# Side-chain preferences of a minibinder against a cell wall binding repeat

The binder covers an exposed β-strand and the neighbouring helices of putative cell wall binding repeat 2 from Asaccharospora irregularis. This surface offers backbone hydrogen bonds along the strand and a hydrophobic patch bordered by lysines. All structures and binding effects described here are model predictions, and experiments might show otherwise.

Target sequence: MTNAYFIGGQNAISDKVISDIDKITTEDVTKNRVAGKDRADTNAKVIARFYPDANLNSVLVAKSDVLVDALTAGPLASKLQSPVVLMGSNGLSQEQSASLSGKKSPKVYQIGGGINFKSVDKLVDTLK

Starting binder sequence: DRTVIFIHFEDGKFYIKIYEEDENGNLIEKKKVSDKDASKLDPEILEAFLEMKKEYKKFLKNQ

Predicted complex (target, then binder):
Amino acid sequence: MTNAYFIGGQNAISDKVISDIDKITTEDVTKNRVAGKDRADTNAKVIARFYPDANLNSVLVAKSDVLVDALTAGPLASKLQSPVVLMGSNGLSQEQSASLSGKKSPKVYQIGGGINFKSVDKLVDTLK
Amino acid sequence: DRTVIFIHFEDGKFYIKIYEEDENGNLIEKKKVSDKDASKLDPEILEAFLEMKKEYKKFLKNQ
């Protein structure tokens, strides 16, 4: 095992788990946690860390608390090499907007319903 | 010139809505396509739709 990244805070993935995995990786993974103050902030950090390119082919969006939509968006995002925006009930957070600012994408894939259309419209406007 | 592709599962069926930006930046629905007519989609969009269907079916089997 060469390297690993850990998505989520201490309650989801303890430092003990990271330390144990570091014992079997060839690279030092103790600094490879990506976590924010909440789920939206973590999502923003994932986007910033793994999708730094300003020119994207697509962006996916799914409602953060609808399990089937969020879980099925991941494999599609991997195939499309595109970030997933996890949309909360209040739309994009400032952190999510900042992670997407300055990026261009001709396509947005909305996976599932339950997302306020104004929030989708704002996401599209952010991708300029 | 953005395109929003809405992929949804409702009442046991998959469908797709395609929205495009108008000159004022408003998203306007251009198409609603059932699973039956999905082969008429742009190839890139069709591939995304088929992948999404595959992942939904996996999820439903594991419930």
């Amino acid at each position: 095992m060469t390297n690993a990244y850990f998505i989520g805070g201490q309650n989801a993935i303890s430092d003990k788990v990271i330390s144990d995995i570091d014992k079997i990786t060839t690279e030092d993974v103790t600094k490879n946690r990506v976590a924010g103050k909440d789920r939206a902030d973590t999502n923003a950090k994932v986007i910033a860390r793994f999708y730094p390119d300003a020119n994207l082919n697509s962006v996916l969006v799914a409602k953060s608390d609808v399990l089937v939509d969020a879980l099925t968006a991941g494999p599609l995002a991997s195939k499309l090499q595109s970030p997933v925006v996890l949309m909360g009930s209040n739309g994009l957070s400032q952190e999510q907007s900042a992670s997407l600012s300055g990026k261009k994408s001709p396509k947005v894939y909305q996976i599932g319903g339950g997302i306020n259309f104004k929030s989708v419209d704002k996401l599209v406007d952010t991708l300029k | 010139d953005r395109t929003v592709i809405f992929i949804h599962f409702e009442d046991g069926k998959f469908y797709i809505k395609i929205y495009e930006e108008d000159e004022n930046g408003n998203l306007i629905e251009k198409k609603k396509v059932s699973d039956k007519d999905a082969s008429k989609l742009d190839p890139e969009i069709l591939e995304a739709f088929l992948e999404m269907k595959k992942e939904y079916k996996k999820f439903l089997k594991n419930q």

The first strand of the 63-residue binder pairs with the target through the backbones of Thr3, Ile5 and Ile7. The binder's helix runs from near target Lys107, across Leu76, to Val68, while binder Tyr19 and Leu27 meet target Phe117. Each variant is made from, and compared with, the running best, initially the starting design. Mutations always refer to the binder.

## The helix and the sheet

Glu44→Leu + Ala48→Phe is predicted to be very harmful. In the starting helix, Glu44 forms a salt bridge with target Lys107, and Ala48 sits against target Leu76 and Tyr109. The variant cannot be placed reliably on the target, so its contacts are unknown. A lost charge pair or a ring too large for the alanine's space could be responsible.

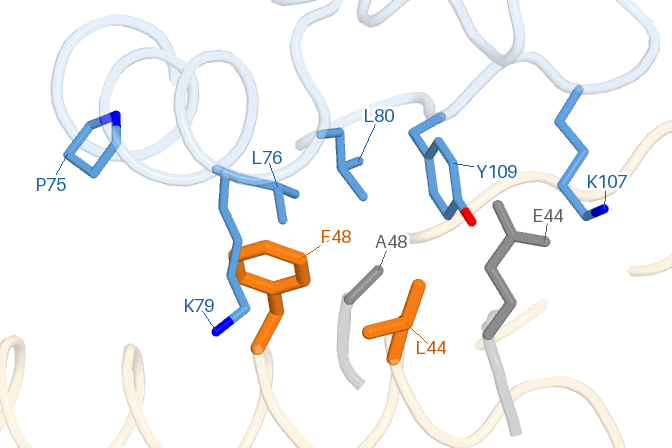
Ala48→Phe + Glu44→Leu laid onto the earlier pose near target Leu76, Lys107 and Tyr109, with old side chains gray, new ones orange and target residues blue. In every panel, a dashed line is a polar contact in that particular model; the text counts only contacts that most of the models share.

Phe6→Met + Glu44→His is also predicted to do severe harm. Phe6, on the pairing strand, originally lies over target Gln110, Gly112 and Gly113. No dependable pose emerges for the variant. Histidine cannot supply the negative charge that faced target Lys107, but that loss cannot be separated from the removal of the phenyl ring.

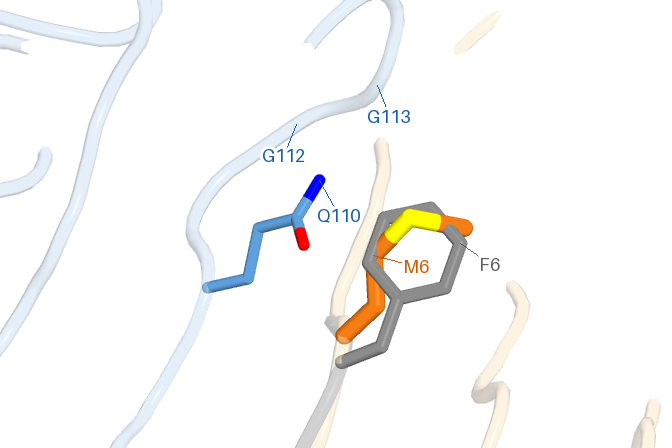
Phe6→Met beside target Gln110, Gly112 and Gly113.

On its own, Leu27→Pro is predicted to be highly harmful. The leucine reaches from the binder's third strand to target Phe117, and with proline the binding arrangement becomes uncertain. Proline lacks a backbone amide hydrogen and restricts backbone rotation, so it may distort the sheet as well as remove a hydrophobic contact. The starting design remains the running best.

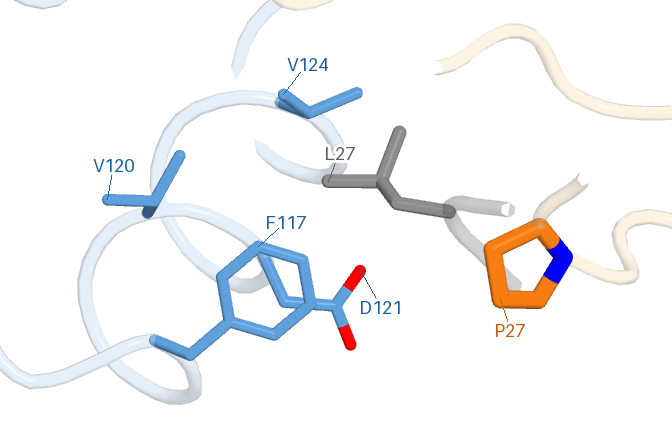
Leu27→Pro overlaid on the earlier pose, with target Phe117, Val120, Asp121 and Val124.

His8→Phe is predicted to be helpful and is carried forward. At the end of the pairing strand, histidine rests against target Gly112, whereas phenylalanine only grazes it. The contacts do not explain the gain, although phenylalanine's preference for β-strands might contribute.

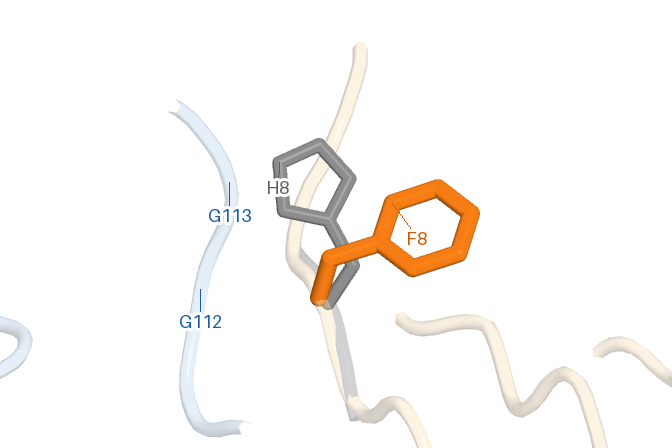
His8→Phe next to target Gly112 and Gly113.

For Ile5→Ala + Glu47→Ala, the predicted harm is large. Besides pairing with the backbone of target Val108 and Gln110, Ile5 lays its side chain against target Lys107 and Tyr109. Glu47, on the helix, forms a salt bridge with target Lys79. Alanine is probably too short to replace either side chain, and the variant has no trustworthy pose.

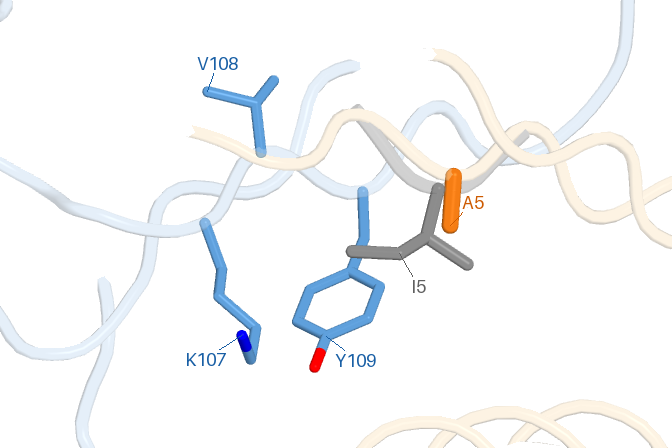
Ile5→Ala opposite target Lys107, Val108 and Tyr109.

Val4→Ile + Ile45→Met is predicted to be strongly harmful. On the strand, Val4 lightly touches target Val108, Val120 and Val124, and isoleucine makes firmer contact with Val124. On the helix, Ile45 leans on target Lys107, while methionine merely brushes Tyr109. Binder Glu44 gains contacts with target Leu80 and Tyr109, but Arg2 loses its hydrogen bond to target Leu127 and Met52 leaves target Thr72. Even conservative substitutions can apparently shift how the binder sits.

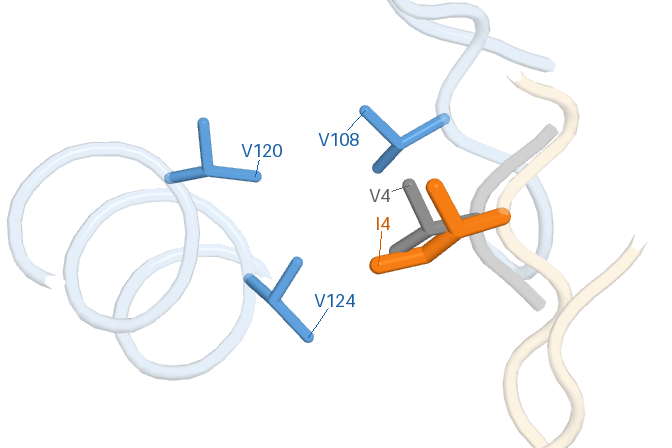
Val4→Ile among target Val108, Val120 and Val124.

The prediction for Leu27→Ile + Glu44→Ile is again very harmful. The original residues contact target Phe117 and Lys107, respectively, and their replacements cannot be located with confidence. Removing the acid at position 44 is a feature shared with earlier harmful variants, though moving the branch point at position 27 may also matter.

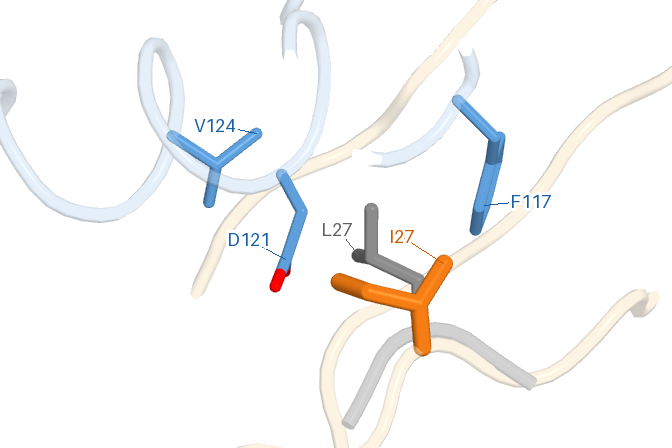
Leu27→Ile superposed on the earlier pose near target Phe117, Asp121 and Val124.

## The pairing strand and the ends of the helix

Phe6→Leu + Ile7→Ala is predicted to be severely harmful. In the running best, Phe6 covers target Gln110 and the glycine loop beyond it, and the Ile7 backbone bonds to target Gln110 and Gly112. The variant yields no reliable complex. Alanine retains the groups needed for those hydrogen bonds, so reduced side-chain bulk or a less stable strand is a plausible cause.

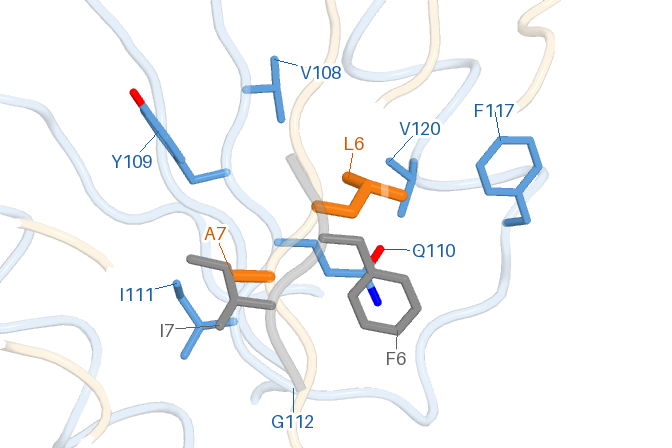
Ile7→Ala + Phe6→Leu along target Val108 to Gly112, with Phe117 and Val120.

Substantial harm is likewise predicted for Ile7→Leu + Glu44→Leu. Leu7 preserves the backbone pairing and contacts target Ile111, while Leu44 exchanges the salt bridge to target Lys107 for a glancing contact with Tyr109. Elsewhere, binder Arg2 loses its hydrogen bond to target Val124, Glu51 its salt bridge to target Lys79, and Met52 its contact with target Ile111. Intact pairing at position 7 thus seems insufficient to hold the rest of the interface in place.

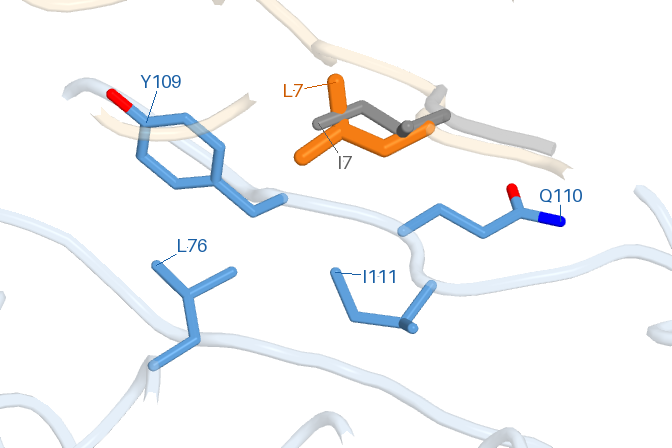
Ile7→Leu with target Leu76, Tyr109, Gln110 and Ile111.

Glu47→Gln + Phe59→Leu is predicted to be harmful. Neutral Gln47 gives up the salt bridge with target Lys79 and finds no lasting partner. Near the end of the helix, Phe59 contacts target Leu67, Val68 and Leu71, and leucine shifts this footprint to Val68, Leu71 and Thr72. Binder Phe6 also trades the target's glycine loop for Phe117. Either mutation could account for the decline.

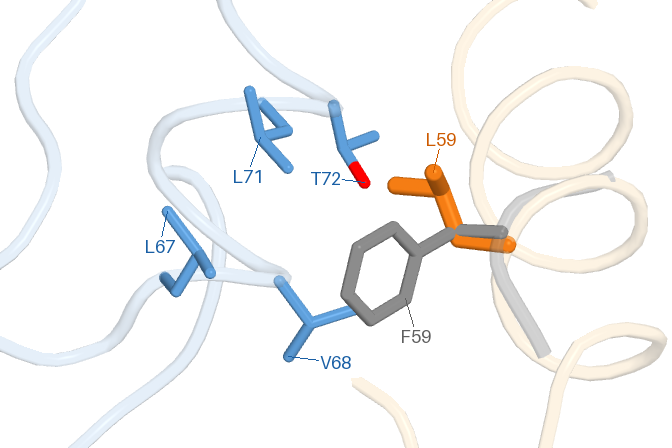
Phe59→Leu against target Leu67, Val68, Leu71 and Thr72.

With Leu27→His + Phe59→Tyr, the predicted effect is very harmful. His27 meets target Val124 in place of Phe117, and Tyr59 keeps target Val68 and Leu71 but loses Leu67. The hydrogen bond from binder Arg2 to target Val124 also disappears. Both mutations bring polar groups to hydrophobic surfaces, where shedding water may be costly.

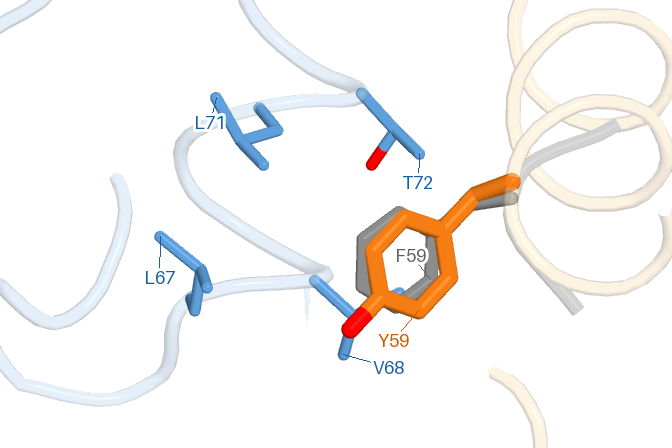
Phe59→Tyr facing target Leu67, Val68, Leu71 and Thr72.

Phe6→Lys is predicted to be harmless, leaving the design about level, and is not adopted. Lysine keeps the contact with target Gln110, presumably through its long aliphatic stem, but loses those with Gly112 and Gly113. Binder Phe8 now settles against target Gly112, which may compensate. A ring at position 6 therefore appears dispensable when Phe8 is present.

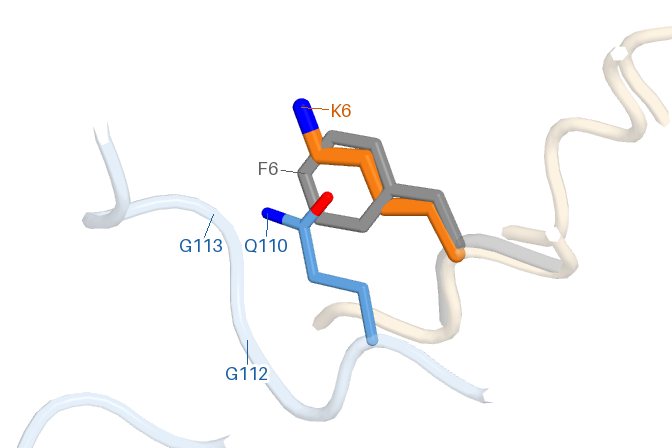
Phe6→Lys near target Gln110, Gly112 and Gly113.

Phe6→Lys + Ile7→Phe is predicted to be helpful, and both mutations join Phe8 in the running best. Phe7 keeps the backbone bonds to target Gln110 and Gly112 and adds side-chain contact with Tyr109 and Ile111. Lys6 again touches only target Gln110, leaving the glycines to binder Phe8. Binder Arg2 gains a hydrogen bond to the backbone of target Lys128, while Glu51 loses its salt bridge to target Lys79. Because Lys6 alone is neutral, the gain probably comes from Phe7, whose ring may fill hydrophobic space that smaller side chains leave open.

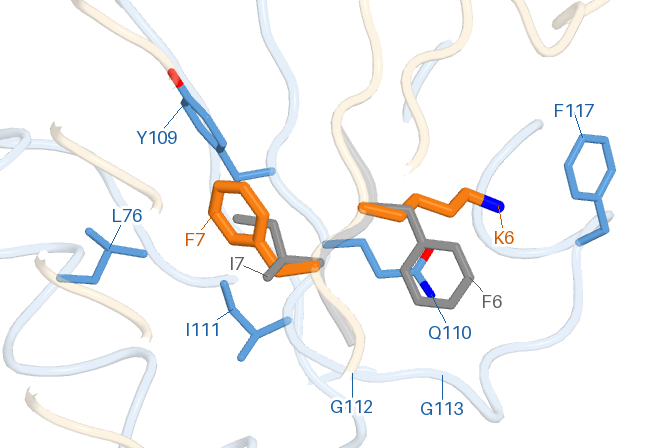
Ile7→Phe + Phe6→Lys with target Leu76, Tyr109 to Gly113, and Phe117.

## The charged rim

Asp1→Leu is predicted to be harmless but brings no clear benefit, so Asp1 stays. Either residue at the binder's N-terminus only skims target Pro106. Nearby contacts rearrange: binder Glu21 gains a salt bridge with target Lys128, for example, while Arg2 loses its hydrogen bond to that residue. The terminal side chain seems too peripheral for its chemistry to matter much.

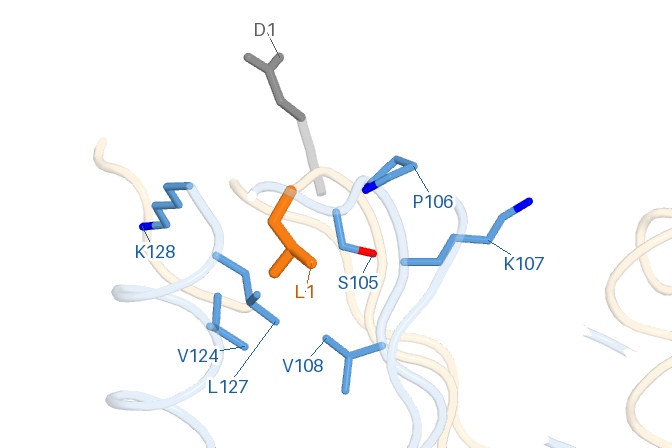
Asp1→Leu, with the old binder laid onto the new pose, near target Pro106, Leu127 and Lys128.

A harmful effect is predicted for Leu27→Thr + Glu51→Arg. In the current running best, Leu27 has only faint contact with target Val120, Asp121 and Val124, and threonine retains just the last. Arg51 stays against target Leu76, as the glutamate does, but places a positive charge beside target Lys79. Repulsion is a reasonable explanation, although Thr27 and the loss of binder Arg2's hydrogen bonds to target Val124 and Lys128 may contribute.

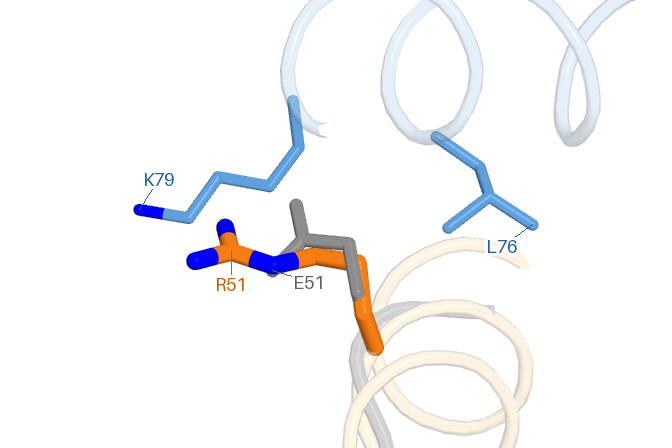
Glu51→Arg beside target Leu76 and Lys79.

Ile5→Arg + Lys6→Glu is predicted to be highly harmful. Arg5 preserves the backbone pairing and the contact with target Tyr109, but loses isoleucine's contact with target Lys107, as does binder Ile45. Glu6 touches target Gln110 just as lysine does. A flexible, positively charged side chain may be a poor neighbour for Lys107, though the charge reversal at position 6 is not tested separately.

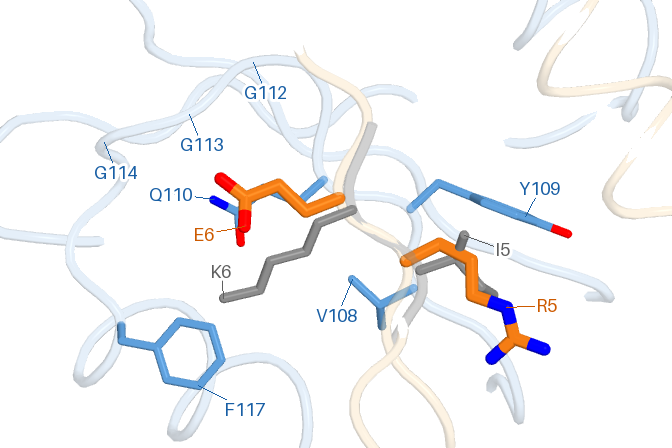
Ile5→Arg + Lys6→Glu across from target Val108, Tyr109, Gln110 and Gly112 to Gly114.

## The hydrophobic surface around target Tyr109

Ala48→Val + Phe59→Val is predicted to be helpful, and this variant becomes the running best. Ala48 at this stage contacts target Leu80 and Tyr109, and valine reaches Leu76 as well. Position 59 moves from target Leu71 and Thr72 to Val68 and Leu71. Binder Glu51 regains its salt bridge with target Lys79, while Glu47 no longer rests against that lysine. Valine at position 48 may fill a recess too small for the phenylalanine tried earlier, but the benefit can only be assigned to the pair.

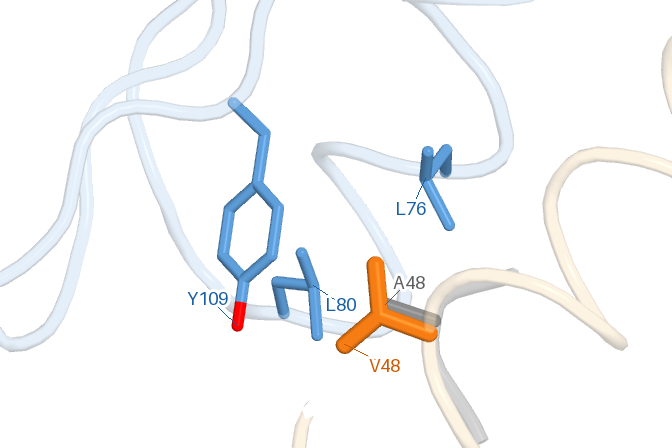
Ala48→Val among target Leu76, Leu80 and Tyr109.

Ile5→Leu is predicted to be harmful and is not kept. Leucine maintains the backbone bonds to target Val108 and Gln110 and the contact with Tyr109, but no longer lies against Lys107. Binder Met52 loses target Thr72, while Phe8 regains target Gly112. Since leucine and isoleucine are isomers, shape is the likely issue: isoleucine's β-branch suits a strand and may let it touch both target side chains at once.

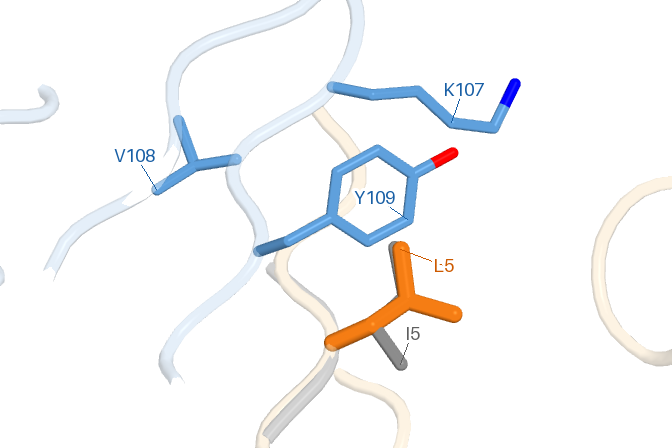
Ile5→Leu alongside target Lys107, Val108 and Tyr109.

## The interface as a whole

The best design overall carries Phe6→Lys + Ile7→Phe + His8→Phe + Ala48→Val + Phe59→Val. It is predicted to be far better than the starting design, and its interface is modelled with confidence.

Final binder sequence: DRTVIKFFFEDGKFYIKIYEEDENGNLIEKKKVSDKDASKLDPEILEVFLEMKKEYKKVLKNQ

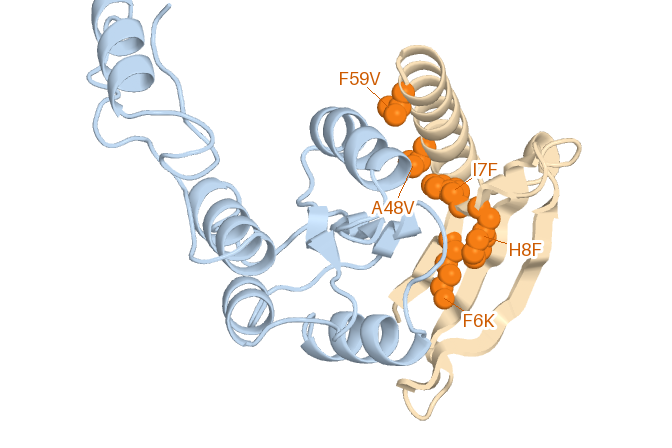
The whole final complex, with the target pale blue, the binder pale orange and the side chains that differ from the start as orange spheres.

The predictions favor a binder strand whose backbone pairs with the target at positions 3, 5 and 7, supported by well-fitted hydrophobic side chains. Position 5 does best with isoleucine, which spans target Lys107 and Tyr109, and position 7 with phenylalanine against target Tyr109 and Ile111. Phenylalanine is preferred to histidine at position 8. Position 6 accepts lysine or phenylalanine, and position 1 aspartate or leucine. Arg2 bonds to the backbone near the target's C-terminus, although it is never varied.

Along the binder's helix, the favored design combines compact valines at positions 48 and 59, facing target Leu76, Leu80 and Tyr109 at one site and Val68 and Leu71 at the other. The unchanged Met52 and Tyr56 cover the surface between them. Acidic Glu44 and Glu51 complement target Lys107 and Lys79, and Leu27 on the sheet meets target Phe117.

The predictions argue most directly against proline at position 27 and leucine at position 5. With less certainty, because the evidence comes from paired mutations, they also disfavor alanine at positions 5 or 7, a large ring at position 48, other replacements for Leu27, and removing or reversing the negative charges at positions 44, 47 and 51.